# Fitting a nanobody to a helical patch on an isomerase

An exposed helical surface that mixes oily side chains with acidic ones poses a chemical problem: a binder has to cover the hydrophobic groups while leaving the charged ones with water or a polar partner. The site studied here, on 2-hydroxychromene-2-carboxylate isomerase from Alphaproteobacteria, is such a surface. All structures and outcomes below are predictions from a structural model, plausible but untested by experiment.

Target sequence: MRKTIDYFFSPASGFTYLGHQALMSLAAEAGAMVRFHPMDIRKVYAEMGTTHPLEQCEARQSYRIEDQRRWARLRGLRMPPNPAHHPVDVRLPCRVILATGRLGLDQDAVTLACLRGVWAEGRNISDPGDLGEALRQIDLPAYDILHEAESEDVRDEADAVTQSAIEAEIFGSPTYVVDGERFWGQDRIEFMREKLLKAAA

Starting nanobody: EVQLVESGGGLVQPGGSLTLSCAASGFSVSRASVAWYRQAPGKKRELVAGILYSGSILYMDSVKGRFTISRDNAKNSVYLQMNSLRAEDTAVYYCATHIRRGRTLNYVWGQGTLVTVSS

In silico complex, binder last:
Amino acid sequence: MRKTIDYFFSPASGFTYLGHQALMSLAAEAGAMVRFHPMDIRKVYAEMGTTHPLEQCEARQSYRIEDQRRWARLRGLRMPPNPAHHPVDVRLPCRVILATGRLGLDQDAVTLACLRGVWAEGRNISDPGDLGEALRQIDLPAYDILHEAESEDVRDEADAVTQSAIEAEIFGSPTYVVDGERFWGQDRIEFMREKLLKAAA
Amino acid sequence: EVQLVESGGGLVQPGGSLTLSCAASGFSVSRASVAWYRQAPGKKRELVAGILYSGSILYMDSVKGRFTISRDNAKNSVYLQMNSLRAEDTAVYYCATHIRRGRTLNYVWGQGTLVTVSS
């Protein structure tokens, strides 16, 4: 039976950016489906009692930067320091990713455009104009997606996705869930790989 | 019946200005998303500027700072003020809005108005 990876993430998360393509490559290799759950990470942190990374002590914040840098090197990803627009309100990009799915368009491409926009391109993904330009650069219908993202149905879906993350005891980004088992952090992808490839065998 | 009628196109010199108008009937522009698209010869139709029903505004990068989209609820119209025009702005300009047909978004297009930027 084909496995599903439930992908809980903030569209502005640095470790989500670092792991995104590795996740999508693993899913393709394993024949697994990815279900996209873009979530309002600040609401998740508040409800789950998780300290926001930027509110941690200086030693932990500097270590996070150090760790992100070595992961970027390992994965061959561009991730310059001091992104121009981070942290940002992620509610718009969350709705944009959901709207993309409702229009039958490529959620992988849009999610990557949001993440790369923040971490490699200096974009403000909370700004409809800047996010729209990111979508146009990957040949997606930015106006259609942004129009759909304003609908009541998408707003309701975004709220439900964030609530479902809280009910599933998600407390950080990225979190991958396979058969009810949580893998928090892109550095856990290899454990998920072992699980998925043994099941496929 | 939802209809859009563009006007204001013409020939202008580089650096010139032009105002396009989109008169709407059959719906209220105050409760709709309305956009300007353009199609240059041999090119695909592309978004120029859009105003979402929330009031959020989108511009393509090449027109930011030069073009302004606005709506006038009393006249049920949407405008595109085009300043600092360049030769590459030459195109047929179309006004469009979305309508929902079931679960599908469809466009309603106007007939288009030609803008030529040439010395």

Residues are numbered sequentially along each chain, not by an antibody scheme. The starting nanobody lay across a target helix bearing Y143, D144, L146, H147, E148 and E150, and reached a neighboring helix at P128, E133 and R136. Each design added one mutation to the running best, initially this nanobody, and was compared with it.

## Y53P

The binder's Y53, in CDR2, rested against target H147 and E150 and hydrogen-bonded to the backbone of E150. With proline in its place, predicted affinity rose, and the design became the running best.

P53 only grazed those residues, while a backbone hydrogen bond to target Y143 shifted from binder S33 to I51. Proline restricts the backbone, so a better loop shape may have outweighed the lost contacts.

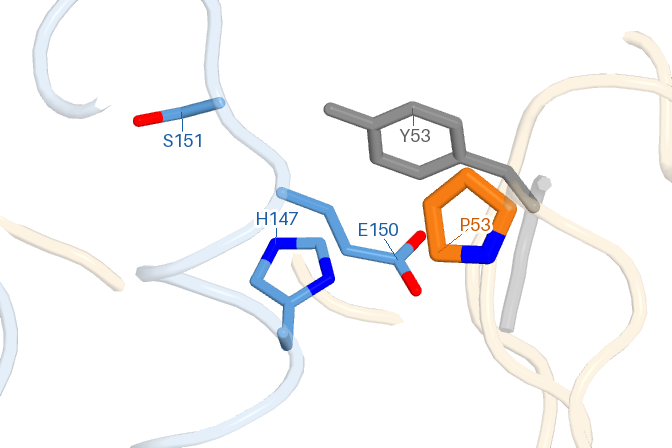
Y53P beside target H147, E150 and S151, with the old side chain in gray, the new one in orange and target residues in blue. In every panel, a dashed line is a polar contact in that particular model; the text counts only contacts that most of the models share.

## S33H

In CDR1, the binder's S33 touched target Y143 and H147 and made a hydrogen bond to the latter. Histidine here ranked far worse.

The model could not place this nanobody with confidence, so there were no new contacts to interpret. An imidazole ring probably needed more room than serine's small hydroxyl.

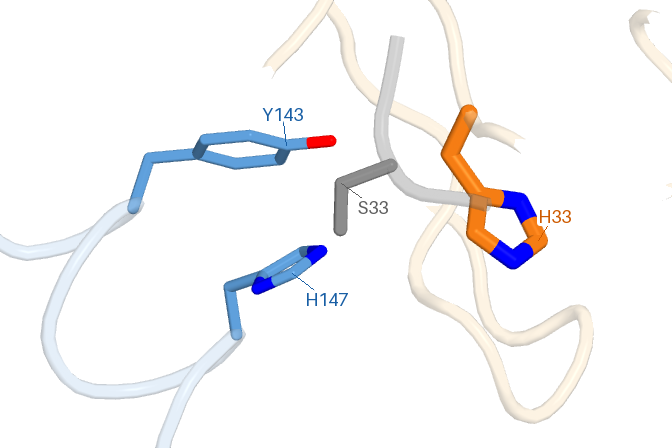
S33H with target Y143 and H147.

## S56M

The binder's S56, a CDR2 residue lying against target P128, was changed to methionine. The design underperformed in silico.

M56 still met P128, but binder S33 lost its packing against target Y143. The longer side chain found no new partner and may have nudged the rest of the interface out of place.

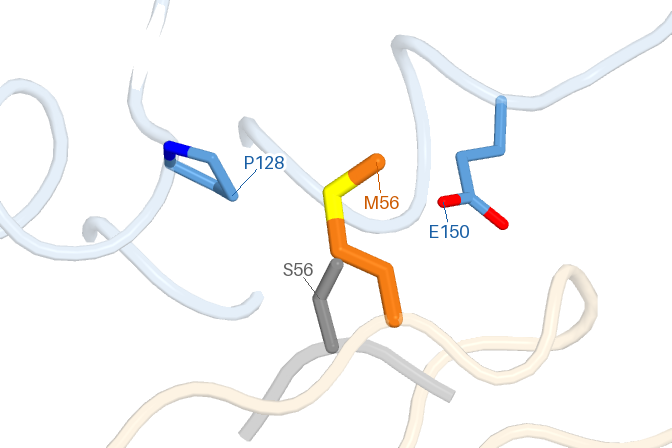
S56M near target P128 and E150.

## L52N

L52 in the binder's CDR2 contacted target Y143, L146, H147 and E150. Predicted affinity fell sharply when it became asparagine.

No reliable binding geometry emerged. Asparagine is close to leucine in size but polar, and its amide was probably a poor cover for the hydrophobic surface around target L146.

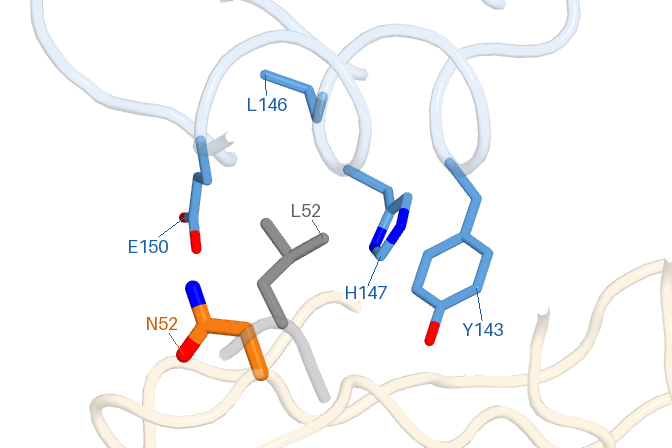
L52N laid onto the earlier design's pose, with target Y143, L146, H147 and E150.

## Y107A

The binder's Y107, in CDR3, leaned on target D144 and hydrogen-bonded to it. Cutting it back to alanine gave a design that outperformed the running best in silico, and the mutation was carried forward.

A107 had no lasting contact with the target. Elsewhere, binder P53 settled against target H147, and binder M60 against target G132 and E133. The binder's S33 and L52 stopped packing against H147, and its S56 eased away from target P128. Removing the ring may have let the nanobody sit more favorably as a whole.

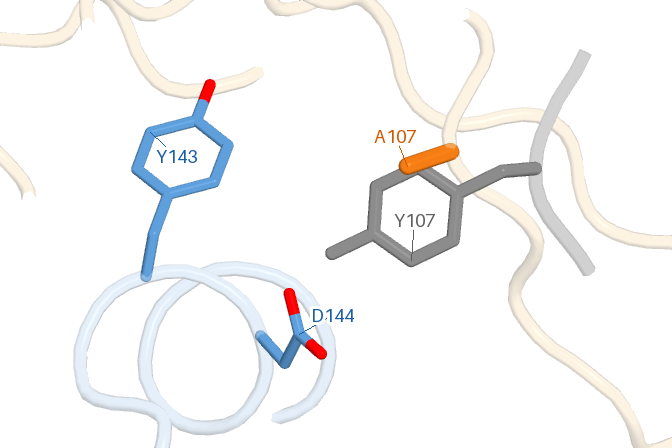
Y107A with target Y143 and D144.

## S56P

In the new running best, binder S56 only brushed target E150. A proline at this position ranked far worse.

P56 pressed against target P128, and binder L52 and L58 gained contact with target H147 and L146, respectively. Binder D61 moved away from the like-charged target D130, but M60 lost its hold on target G132 and E133. Proline may have forced an awkward shape on this part of CDR2, at a cost the added contacts could not repay.

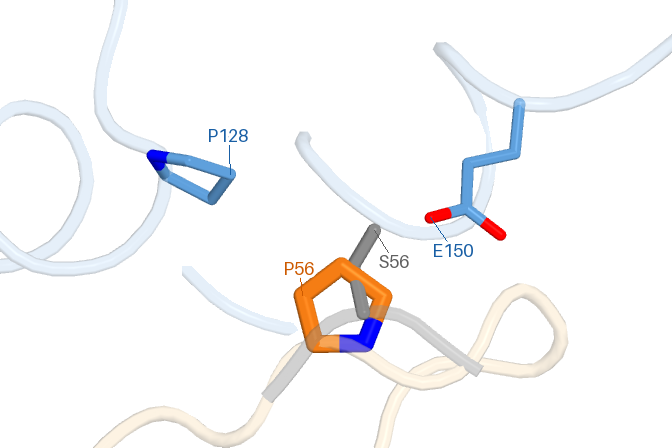
S56P alongside target P128 and E150.

## R100H

The binder's R100, in CDR3, formed a salt bridge with target E148. When histidine replaced it, predicted affinity fell.

H100 scarcely reached E148. Histidine is mostly uncharged at neutral pH, so a likely cost was the loss of positive charge near an acidic stretch of the target.

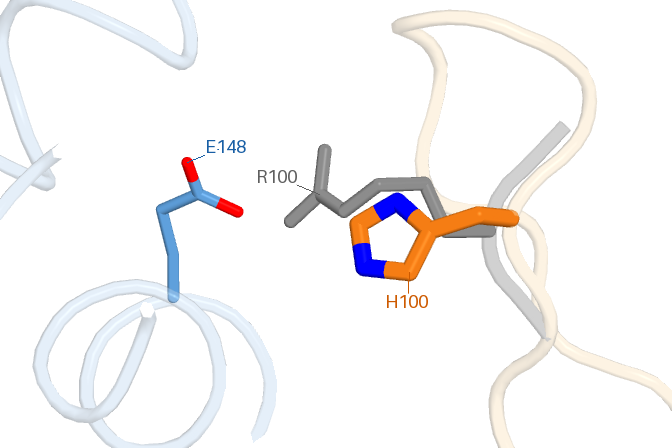
R100H and target E148.

## Y59N

Y59, in the binder's CDR2, made only glancing contact with target G129. The asparagine design ranked worse.

N59 was just as marginal a contact. Binder S33 gained a backbone hydrogen bond to target Y143 and packing against H147, and binder L58 reached target L146. These contacts did not explain the decline.

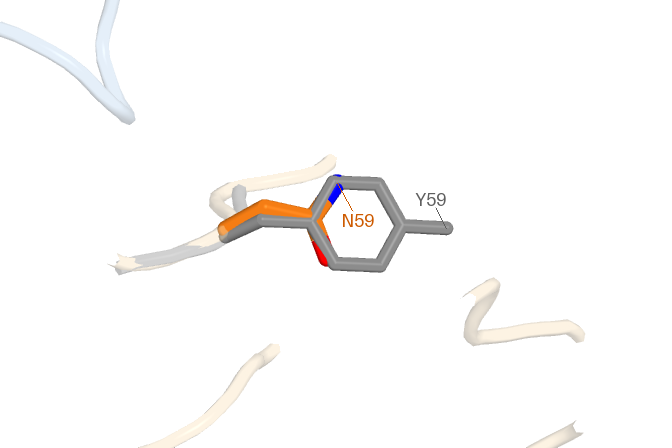
Y59N, with no target residue close enough to be drawn.

## L58F

The binder's L58, also in CDR2, sat against target P128. Predicted affinity rose with phenylalanine, and L58F joined Y53P and Y107A in the running best.

F58 spanned target P128, Y143 and L146. In the binder's framework, Y37 gained contact with target Y143 and L47 with target A142, while D61 drew away from target D130. The backbone hydrogen bond to Y143 returned from binder I51 to S33. The broader aromatic side chain probably filled the hydrophobic space between the helices more completely.

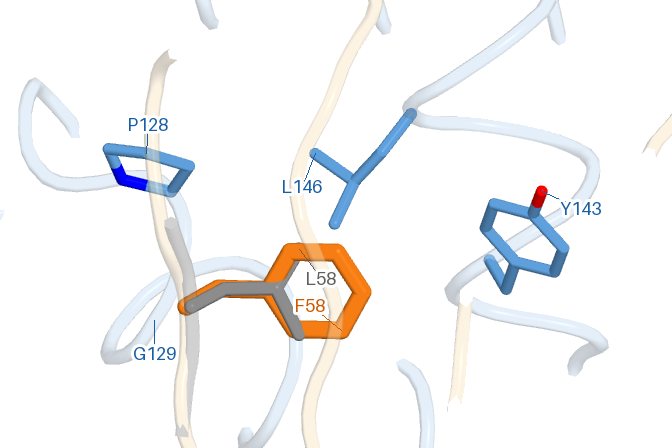
L58F among target P128, G129, Y143 and L146.

## S56R

Binder S56, now in light contact with target P128 and E150, was exchanged for arginine. This design underperformed in silico by a wide margin.

R56 lay against P128 and hydrogen-bonded to the backbone of target S126, while binder D61 again approached target D130. Repulsion between those acids may have contributed. Taken with methionine and proline, however, the result suggested that this position suited a small, unconstrained residue.

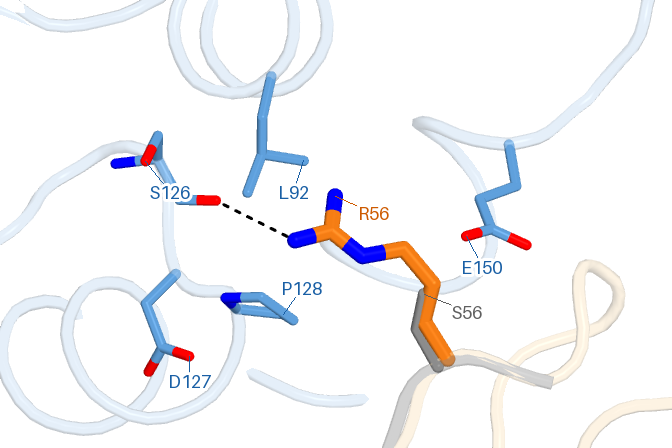
S56R with target L92, S126, D127, P128 and E150.

## S33L

By this point the binder's S33 nestled against target Y143, with hydrogen bonds from its side chain to Y143 and H147 and from its backbone to Y143. Leucine here made predicted affinity fall steeply.

The complex had no dependable predicted arrangement. Leucine removed the hydroxyl and added branched bulk, and either change could have upset such a close polar fit.

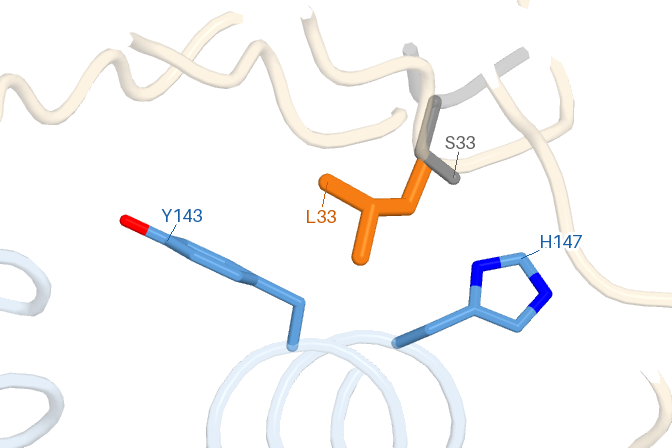
S33L next to target Y143 and H147.

## S33M

Methionine was substituted for the same binder serine, the hydrogen-bonding partner of target Y143 and H147. It ranked far worse than the running best.

Again the nanobody's placement was uncertain. Methionine is unbranched and more pliable than leucine, but flexibility apparently could not make up for its size and its lack of a hydroxyl.

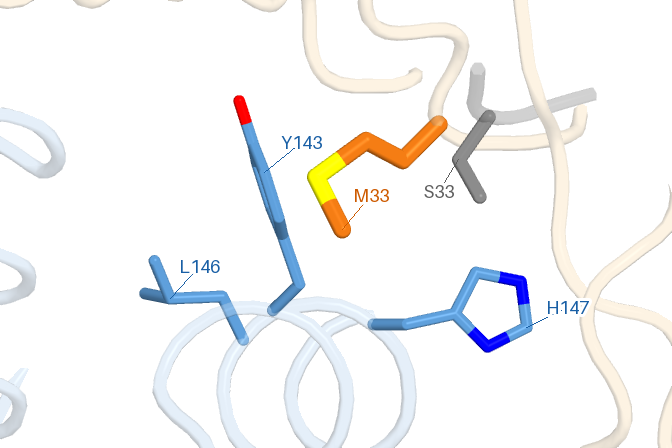
S33M with target Y143, L146 and H147.

## H98Y

The binder's H98, in CDR3, contacted target Y143, D144 and H147 and hydrogen-bonded to D144. The tyrosine design underperformed in silico.

Y98 retained only the Y143 contact. Binder S33 lost its hydrogen bonds to Y143, and binder Y37 its packing there. Meanwhile, binder I51 gained a backbone hydrogen bond to Y143, F58 reached target G129, and D61 neared target D130. The larger ring probably could not reproduce histidine's fit and disturbed its neighbors.

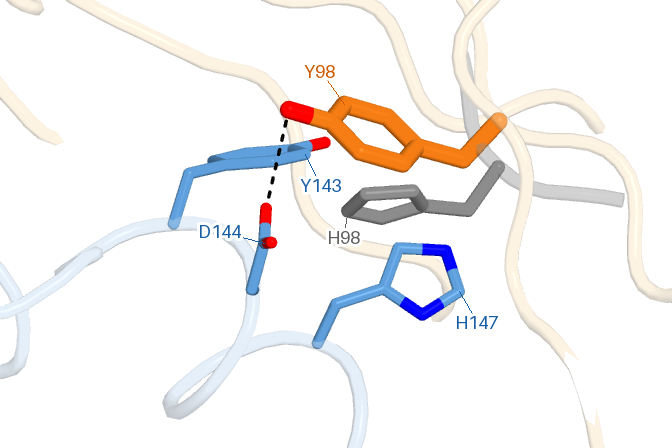
H98Y beside target Y143, D144 and H147.

## I57V

I57 in the binder's CDR2 just skimmed target P128. Shortening it to valine left predicted affinity about the same, and the running best kept isoleucine.

V57 made the same faint contact, which suggested that the missing carbon had contributed little to the interface.

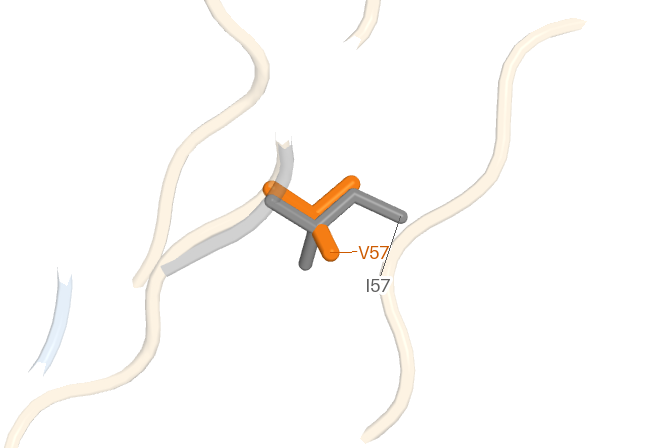
I57V, with no target residue near enough to appear.

## L52Y

The binder's L52, which now lay against target L146 and E150, was replaced by tyrosine. The design ranked far worse.

The model found no convincing way to dock it. Tyrosine may have been too bulky, and like asparagine it brought a polar group to a position that seemed to suit a compact hydrocarbon.

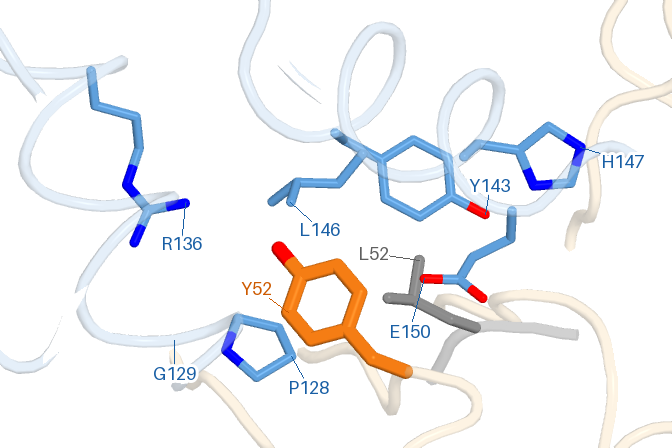
L52Y among target P128, G129, R136, Y143, L146, H147 and E150.

## S33R

Arginine took the place of binder S33, whose hydroxyl bonded to target Y143 and H147. A large fall in predicted affinity followed.

No trustworthy pose was obtained. Although the target helix is acidic, any attraction to the new charge was probably outweighed by crowding and the missing hydroxyl.

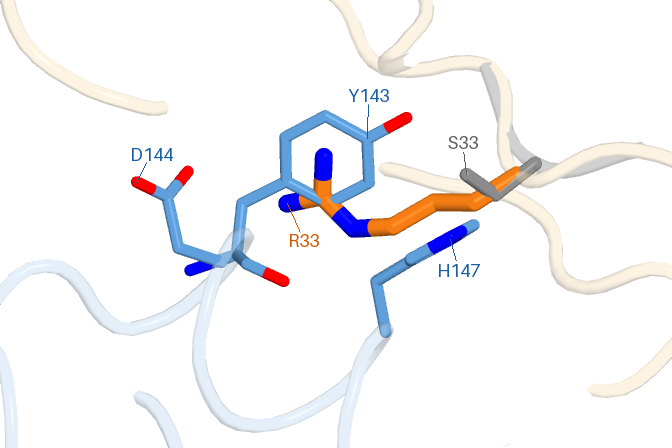
S33R laid onto the earlier design's pose, with target Y143, D144 and H147.

## R100K

The binder's R100, still salt-bridged to target E148, was changed to lysine. The design ranked about level with the running best, and arginine stayed.

K100 held no persistent contact with the target, so the salt bridge itself appeared dispensable. Because lysine keeps the positive charge that histidine largely lacks, general attraction to the acidic surface could account for both results.

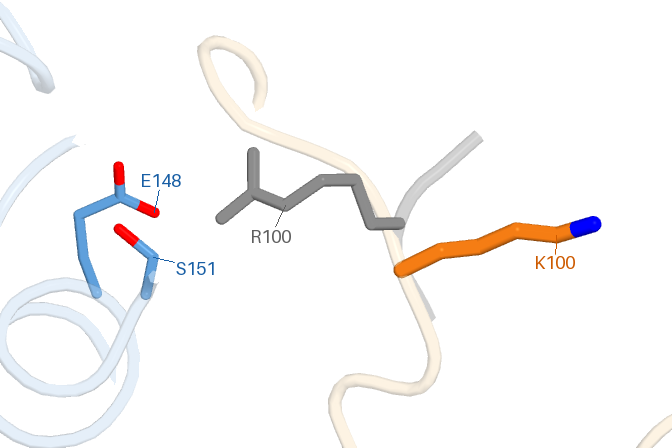
R100K near target E148 and S151.

## S33Y

Tyrosine replaced binder S33 at its hydrogen-bonded position beside target Y143 and H147. The design underperformed heavily in silico.

Its binding mode could not be assigned with confidence. Tyrosine has a hydroxyl, but carries it at the far end of a large ring, probably too far out to stand in for serine's.

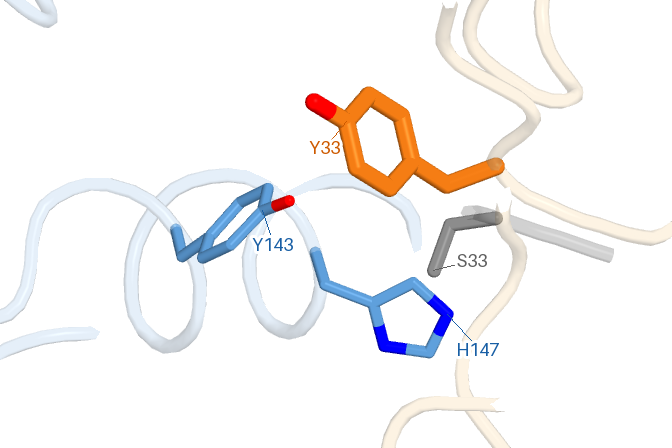
S33Y with target Y143 and H147.

## The overall best: Y53P/L58F/Y107A

The best design combined Y53P/L58F/Y107A. It ranked far better than the starting nanobody, and its interface was predicted with confidence.

Final sequence: EVQLVESGGGLVQPGGSLTLSCAASGFSVSRASVAWYRQAPGKKRELVAGILPSGSIFYMDSVKGRFTISRDNAKNSVYLQMNSLRAEDTAVYYCATHIRRGRTLNAVWGQGTLVTVSS

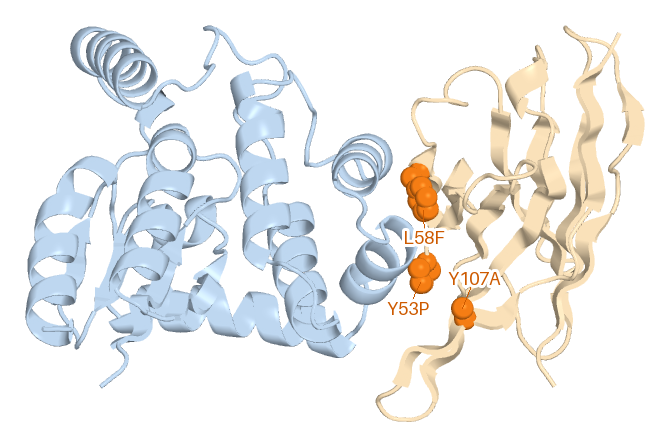
The whole final complex, with the target in pale blue, the binder in pale orange and the side chains of Y53P/L58F/Y107A as orange spheres.

## What this target wants from a binder

The predictions favored a binder that surrounded target Y143, here with S33, A35, Y37, L47, F58 and H98. Hydrophobic cover worked best with phenylalanine at binder position 58, bridging target P128, Y143 and L146, and leucine at 52, beside L146.

The favored polar contacts came from compact side chains. Binder S33 hydrogen-bonded to target Y143 and H147, and binder H98 to target D144. A positive residue, either arginine or lysine, was preferred at binder position 100, near target E148. Binder S54 also bonded to target E150, and binder M60 covered target G132, E133 and R136, though neither was varied. Proline at binder position 53 and alanine at 107 ranked above tyrosines that touched the target more, so direct contact alone was a poor guide.

In the binder, the predictions argued against larger residues at 33, asparagine or tyrosine at 52, and methionine, proline or arginine in place of S56. Asparagine at 59, tyrosine at 98 and histidine at 100 were also disfavored.